Nanobody variants against a bacterial cyclophilin-like domain

A tryptophan in a loop, next to a proline and near several aromatic strand residues, marks this site on a bacterial cyclophilin-like domain-containing protein. All structures and binding outcomes here come from computation, not from experiment.

Target sequence: MKIQLSAGQTVLTATLLDNPTSRDFMALLPLTLTLKDYARTEKISDPPRKLSTEGAPPGSNASAGDITLYAPWGNLAIFYKDFGYASGLIPLGRIDSGVDMLAHLEGDVTFERIED

Starting nanobody: EVQLVESGGGLVQPGGSLTLSCAASGFTVSSNPMAWYRQAPGKKRELVAGIRTDGSTKYADSVKGRFTISRDNAKNSVYLQMNSLRAEDTAVYYCAADVITYGDSGTIDHYWGQGTLVTVSS

Predicted starting complex, target first:
Amino acid sequence: MKIQLSAGQTVLTATLLDNPTSRDFMALLPLTLTLKDYARTEKISDPPRKLSTEGAPPGSNASAGDITLYAPWGNLAIFYKDFGYASGLIPLGRIDSGVDMLAHLEGDVTFERIED
Amino acid sequence: EVQLVESGGGLVQPGGSLTLSCAASGFTVSSNPMAWYRQAPGKKRELVAGIRTDGSTKYADSVKGRFTISRDNAKNSVYLQMNSLRAEDTAVYYCAADVITYGDSGTIDHYWGQGTLVTVSS
Repeated sequence: MKIQLSAGQTVLTATLLDNPTSRDFMALLPLTLTLKDYARTEKISDPPRKLSTEGAPPGSNASAGDITLYAPWGNLAIFYKDFGYASGLIPLGRIDSGVDMLAHLEGDVTFERIED
Repeated sequence: EVQLVESGGGLVQPGGSLTLSCAASGFTVSSNPMAWYRQAPGKKRELVAGIRTDGSTKYADSVKGRFTISRDNAKNSVYLQMNSLRAEDTAVYYCAADVITYGDSGTIDHYWGQGTLVTVSS
């Protein structure tokens, strides 16, 4: 499943996994979220509703480009630097290309499904 | 060794106030996200309030405007001020920490305290 992230003239695409959490995220699209930099490794934002954690692993490793949900706090986390294992981290998908541009994104980002 | 010790729970009347405390050891509260969770009988544990390293906060909708999370870096402690308490706030309250290690490969380890009981009698 493909989605688009856009902020101004910057456009990135991502490929989502098929799991209960990623399906819940897809159901919210189109969605505009304000991304905030966290720990200089990831961009975070709170979804407007809680996403399902059904069938989620106890944790996962995070790498640059990963789109995830951090279950303990319920926030979206999009990594632009490698990180190791995080308890409670649920993988949603990955940025296809342009991960280095994520570090410079601030403010509102619109997430949309790509139908074509 | 990471430890979280909650205190301040007890019996309180509806409309009353209570302050919970969480003393942390084995890490610094200013450098790691801290949170309060609660679990009522027959319900799943839920996030009540959190404070990130940059000081930003998050609250469950059910407690917004009534509860305030804060931290005291000098005492390495986190607090939950609970005002306008209701019967539905009755639960065991848990302090939690996301202890983050940085380096070539980082980790996040999630820790819980033993909990402190808050009872709001109707």

Numbering runs sequentially along each chain, not by an antibody scheme. The binder's Pro33, Leu47, Arg52, Lys58 and Asp98 surround target Trp73, while its CDR3 loop pairs backbone to backbone with target Gly84, Tyr85 and Ser87. Every swap is in the binder. Each design is made from and compared with the template, meaning the best design so far.

1. What does Lys58Tyr + Ile100Val do? It is predicted to bind far worse. In the template, Lys58 in CDR2 forms a salt bridge with target Asp46 and a hydrogen bond to the target Trp73 backbone, while Ile100 in CDR3 rests against target Phe83. The variant cannot be placed reliably, and neither swap can be blamed alone.

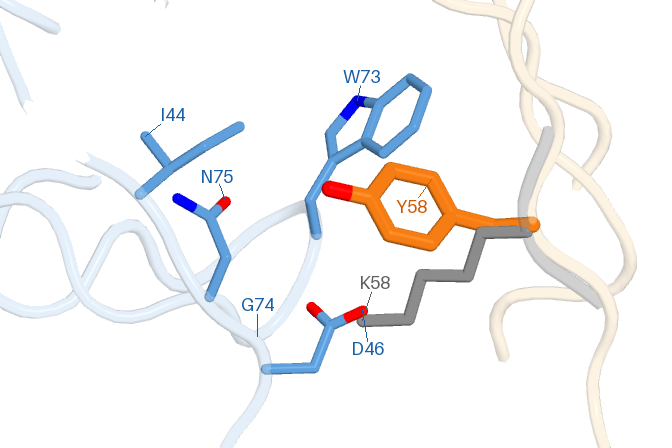
Lys58Tyr on the template's pose, with the old side chain gray, the new one orange and target residues, including Asp46 and Trp73, blue. Only one of the repeated predictions is pictured each time, with dashes for its possible hydrogen bonds; some don't hold up in repeat predictions, and the text doesn't count them.

2. How does Asp98Glu fare? It underperforms in silico. Asp98 in CDR3 hydrogen-bonds to target Tyr70 and Trp73. Glutamate keeps the charge but may be too long for that arrangement, although there is no dependable pose to confirm this.

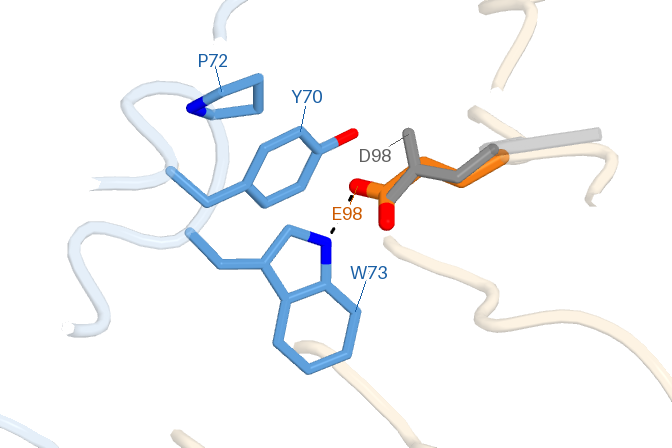
Asp98Glu beside target Tyr70, Pro72 and Trp73.

3. What follows from Thr53Lys + Ile108Val? The pair is predicted to be harmful. Thr53 in CDR2 grazes target Tyr38, whereas lysine finds no lasting partner. Val108 in CDR3 keeps isoleucine's backbone bonds and its packing against target Phe83 and Ala86, so the contacts offer no clear explanation.

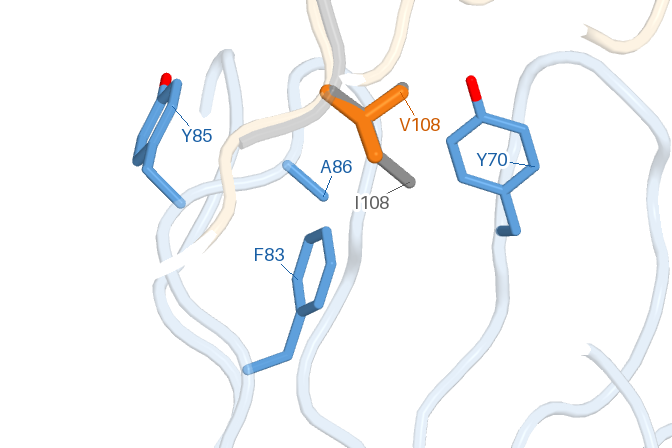
Ile108Val with target Tyr70, Phe83, Tyr85 and Ala86.

4. How does Thr107Val + Ile108Trp compare? It is predicted to bind worse. Residue 107 still only brushes the target. Trp108 extends its packing to target Tyr38 and Tyr70 and hydrogen-bonds to the latter. These gains do not explain the decline, a reminder that added contacts need not improve a design.

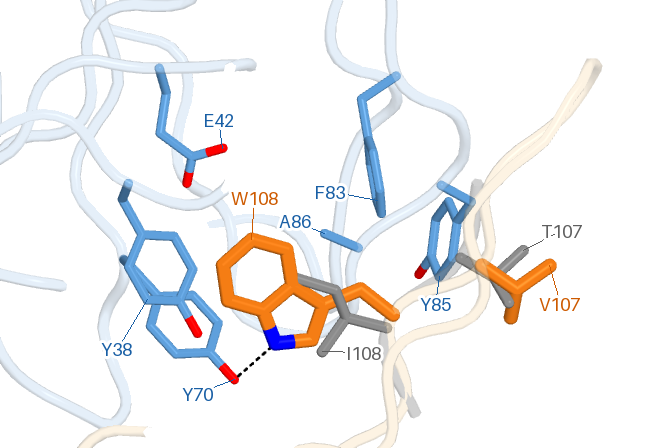
Thr107Val + Ile108Trp near target Tyr38, Tyr70, Phe83 and Tyr85.

5. What happens with His110Ile? The design outperforms the template in silico and replaces it. His110 in CDR3 lies against target Pro72; isoleucine holds that contact and also reaches target Ser87, which gains a hydrogen bond from the binder's Ile108 backbone. A branched, nonpolar side chain may fit better beside the proline ring.

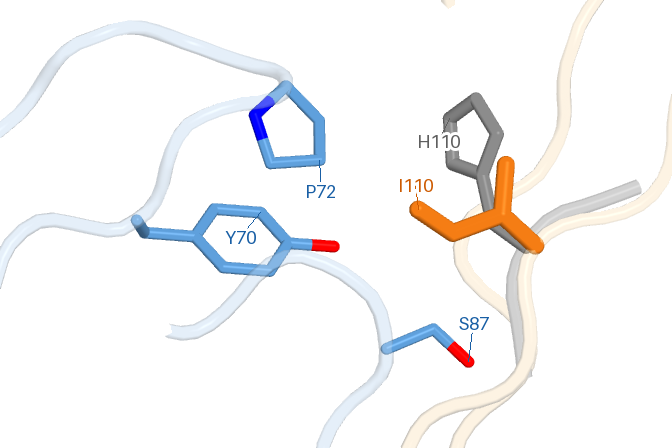
His110Ile beside target Tyr70, Pro72 and Ser87.

6. What comes of Thr107Phe + Ile108Leu? This design is predicted to bind far better and becomes the template. Phe107 packs against target Tyr85, which threonine only skims. Leu108 keeps the contacts with target Phe83 and Ala86 and adds Tyr70. Fuller cover of these aromatic rings is a plausible reason, though this comparison cannot divide the credit.

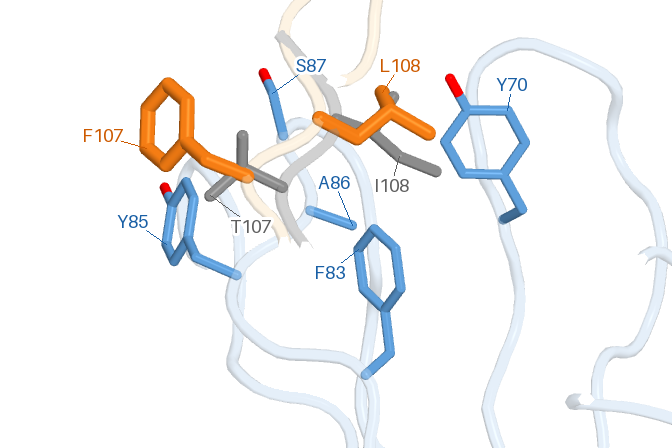
Thr107Phe + Ile108Leu among target Tyr70, Phe83, Tyr85 and Ala86.

7. What does Phe107Thr do alone? The reversal is predicted to be harmful. Packing against target Tyr85 fades to a light touch, and the binder's Gly106 shifts a backbone bond from target Phe83 to Gly84. With Leu108 unchanged, this isolates a contribution from Phe107, probably through ring-to-ring contact.

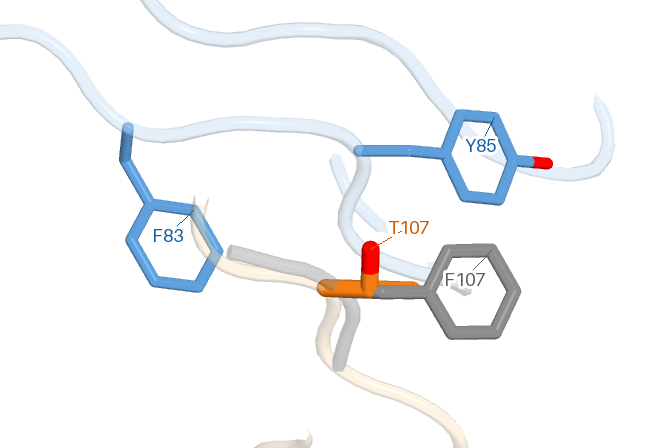
Phe107Thr beside target Phe83 and Tyr85.

8. How does Lys58Met + Leu108Tyr turn out? It underperforms by a wide margin in silico. Methionine lacks the charge that pairs Lys58 with target Asp46, and tyrosine may crowd leucine's place among target Tyr70, Phe83 and Ala86. Without a trustworthy pose, both explanations remain conjecture.

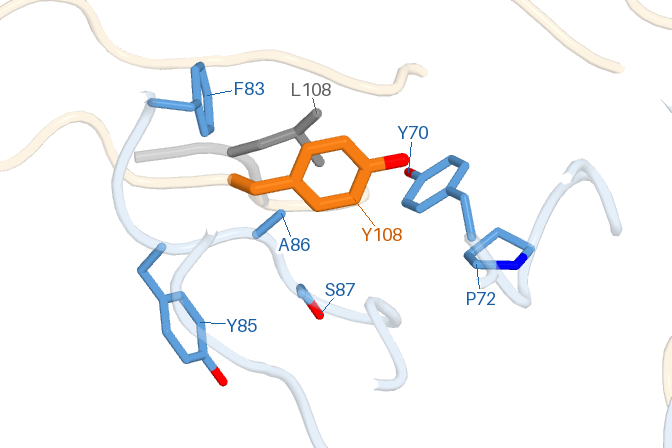
Leu108Tyr on the template's pose, near target Tyr70, Phe83 and Ala86.

9. What about Leu108His + Ile110Trp? It is predicted to bind much worse. The template has aliphatic side chains here, Leu108 against target Phe83 and its neighbours and Ile110 against target Pro72. A polar ring or a bulky one may fit poorly, but the variant's placement is too uncertain to tell.

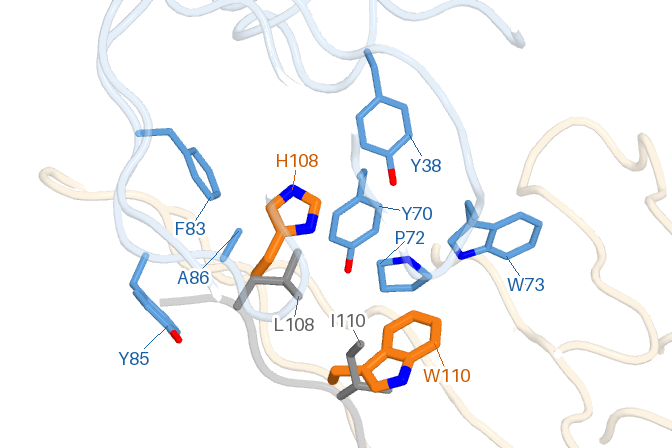
Leu108His + Ile110Trp near target Tyr70, Pro72, Trp73 and Phe83.

10. What is the effect of Lys58Met by itself? The swap is predicted to be very harmful. Methionine touches target Pro72, giving up the salt bridge to Asp46, the bond to the Trp73 backbone and the packing against both. Since the two side chains are similar in shape, lysine's charged tip is probably what matters.

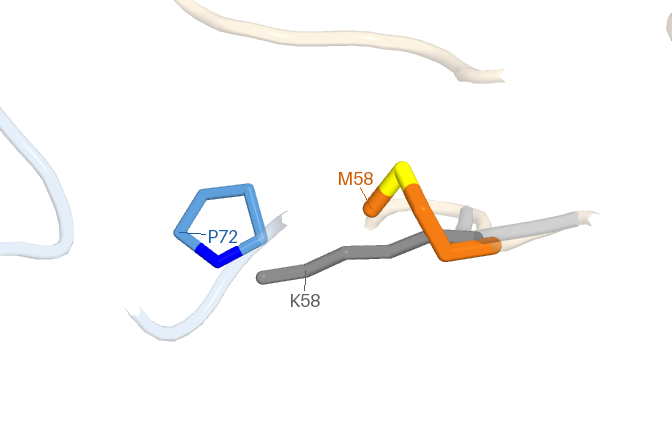
Lys58Met beside target Pro72, with the template laid onto the variant's pose.

11. Where does Asp98Asn lead? The design is predicted to bind far worse. Asparagine keeps its contacts with target Tyr70 but loses the hydrogen bond to Trp73, and the binder's Gly106 loses its backbone bonds to target Phe83 and Tyr85. A carboxylate, which accepts hydrogen bonds at both oxygens, seems better suited than an amide to bridging the tyrosine and tryptophan.

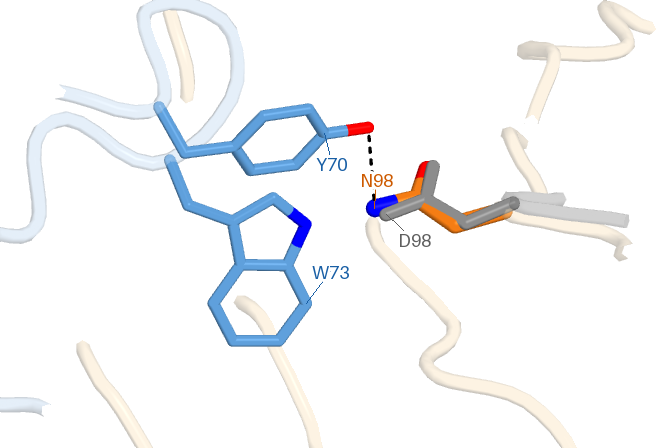
Asp98Asn with target Tyr70 and Trp73.

12. How does Lys58Arg perform? It underperforms heavily in silico, and no convincing pose emerges. Positive charge alone appears insufficient: arginine's longer, broader end may not fit where lysine reaches both target Asp46 and the Trp73 backbone.

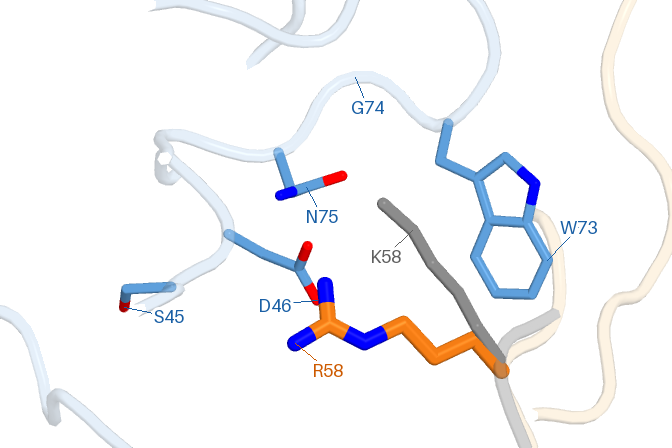
Lys58Arg on the template's pose, near target Asp46, Trp73 and Asn75.

13. What results from Arg52Tyr + Phe107Thr? Together they are predicted to be harmful. Tyr52 in CDR2 preserves arginine's packing against target Tyr38, Ile44 and Trp73 and removes a positive charge near target Lys36. However, the binder's Lys58 stops packing against target Asp46, and Thr107 only grazes target Tyr85. Phe107Thr already underperforms in silico alone, so tyrosine's share is unclear.

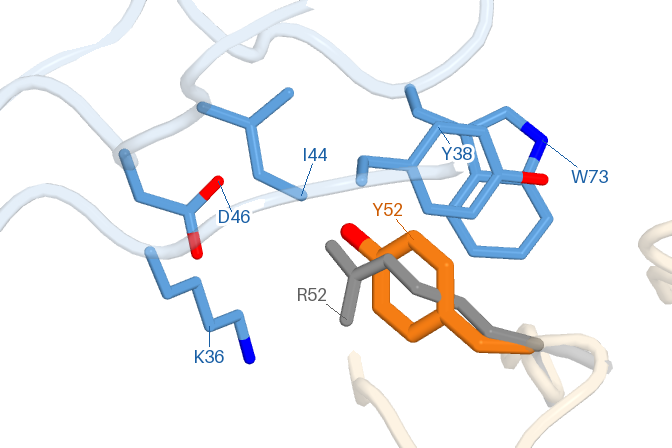
Arg52Tyr among target Lys36, Tyr38, Ile44 and Trp73.

14. And Arg52Tyr + Ser105Gly? This design is predicted to bind worse. Tyr52 again keeps arginine's packing partners, while Gly105 in CDR3 loses serine's faint contact with target Gly84. Glycine might loosen the loop, or tyrosine might be the liability in both designs; the contacts do not settle it.

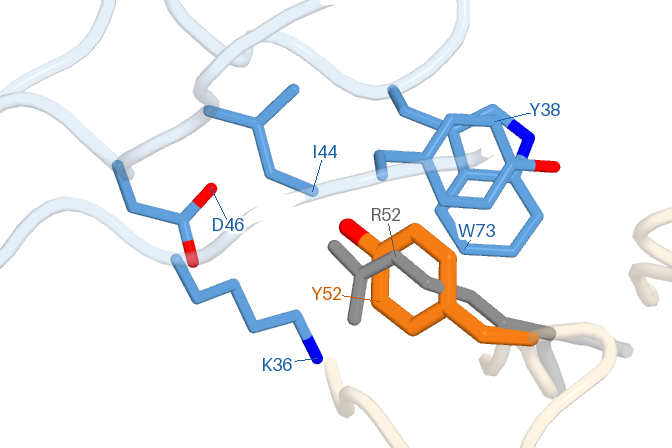
Arg52Tyr with target Lys36, Tyr38, Ile44, Asp46 and Trp73.

15. What does Lys58Glu + Leu108Glu bring? The combination is predicted to be severely harmful. No reliable pose is available, but the template suggests reasons: Glu58 would face the like charge of target Asp46, and Glu108 would bring a charge against nonpolar target Phe83 and Ala86.

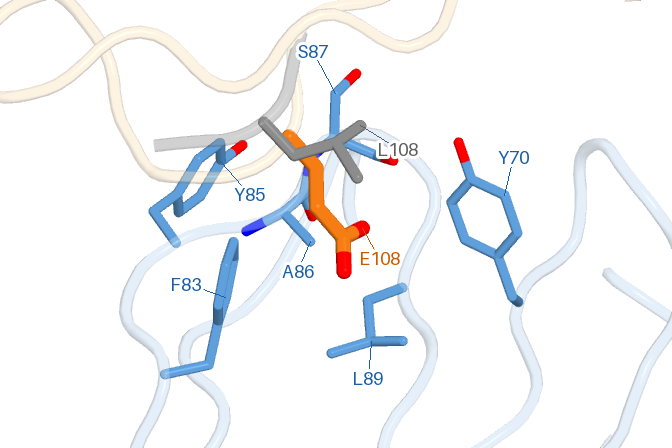
Leu108Glu on the template's pose, near target Tyr70, Phe83 and Ala86.

16. How does Gly106Asn + Asp109Lys fare? It is predicted to bind better and becomes the template. Asn106 keeps glycine's backbone pairing, packs against target Phe83 and adds a hydrogen bond to that residue's backbone. Residue 109 only skims target Ser87 before and after. Nearby, binder Ile110 regains target Ser87, while binder Leu108 loses target Tyr70. Asparagine makes the visible gains, but the charge reversal could also contribute.

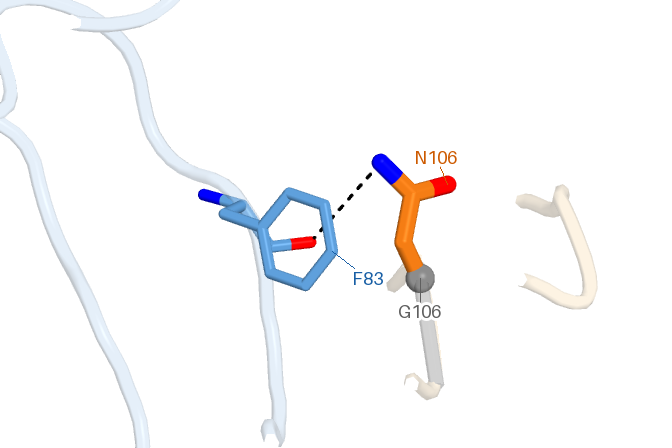
Gly106Asn beside target Phe83.

17. What happens with Gly50Leu + Leu108Ile? The design underperforms sharply in silico. Ile108 keeps leucine's contacts. Leu50 in CDR2 presses against target Trp73, which glycine scarcely reaches, while the binder's Ala35, Tyr37 and Arg52 lose packing against target Trp73, Pro72 and Ile44, respectively. The added bulk may disturb the tryptophan's pocket, though neither swap is tested alone.

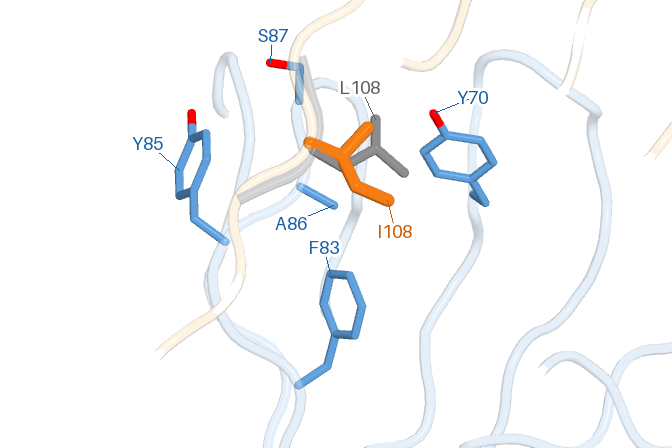
Leu108Ile with target Tyr70, Phe83, Ala86 and Ser87.

The best overall is design 16, which carries Gly106Asn + Thr107Phe + Ile108Leu + Asp109Lys + His110Ile. It is predicted to bind far better than the starting nanobody, and its interface is modelled with confidence.

Final sequence: EVQLVESGGGLVQPGGSLTLSCAASGFTVSSNPMAWYRQAPGKKRELVAGIRTDGSTKYADSVKGRFTISRDNAKNSVYLQMNSLRAEDTAVYYCAADVITYGDSNFLKIYWGQGTLVTVSS

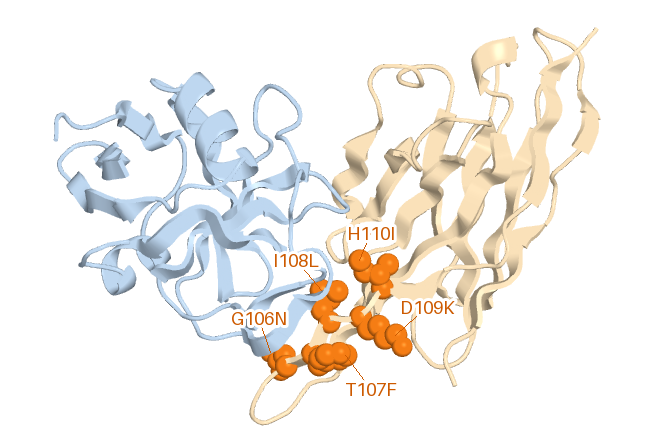
The whole final complex, with the target pale blue, the binder pale orange and side chains that differ from the start as orange spheres.

The predictions favor a binder that encloses target Trp73 and holds it with precisely placed polar groups. Binder Pro33, Ala35, Leu47 and Arg52 line that pocket, with Tyr37 against target Pro72. Position 58 favors lysine, reaching target Asp46 and the Trp73 backbone, and position 98 favors aspartate, bridging target Tyr70 and Trp73. Even close chemical relatives are predicted to be harmful at both.

Along the target strand from Phe83 to Ser87, the predictions favor CDR3 backbone pairing supported by nonpolar side chains: phenylalanine at 107 against target Tyr85 and isoleucine at 110 against target Pro72 and Ser87. Binder Leu108, Asn106 and Lys109 belong to favored designs, although their separate effects are untested. On the weaker evidence of paired swaps, the predictions argue against rings or negative charge at 108, bulk at 50 and tyrosine at 52.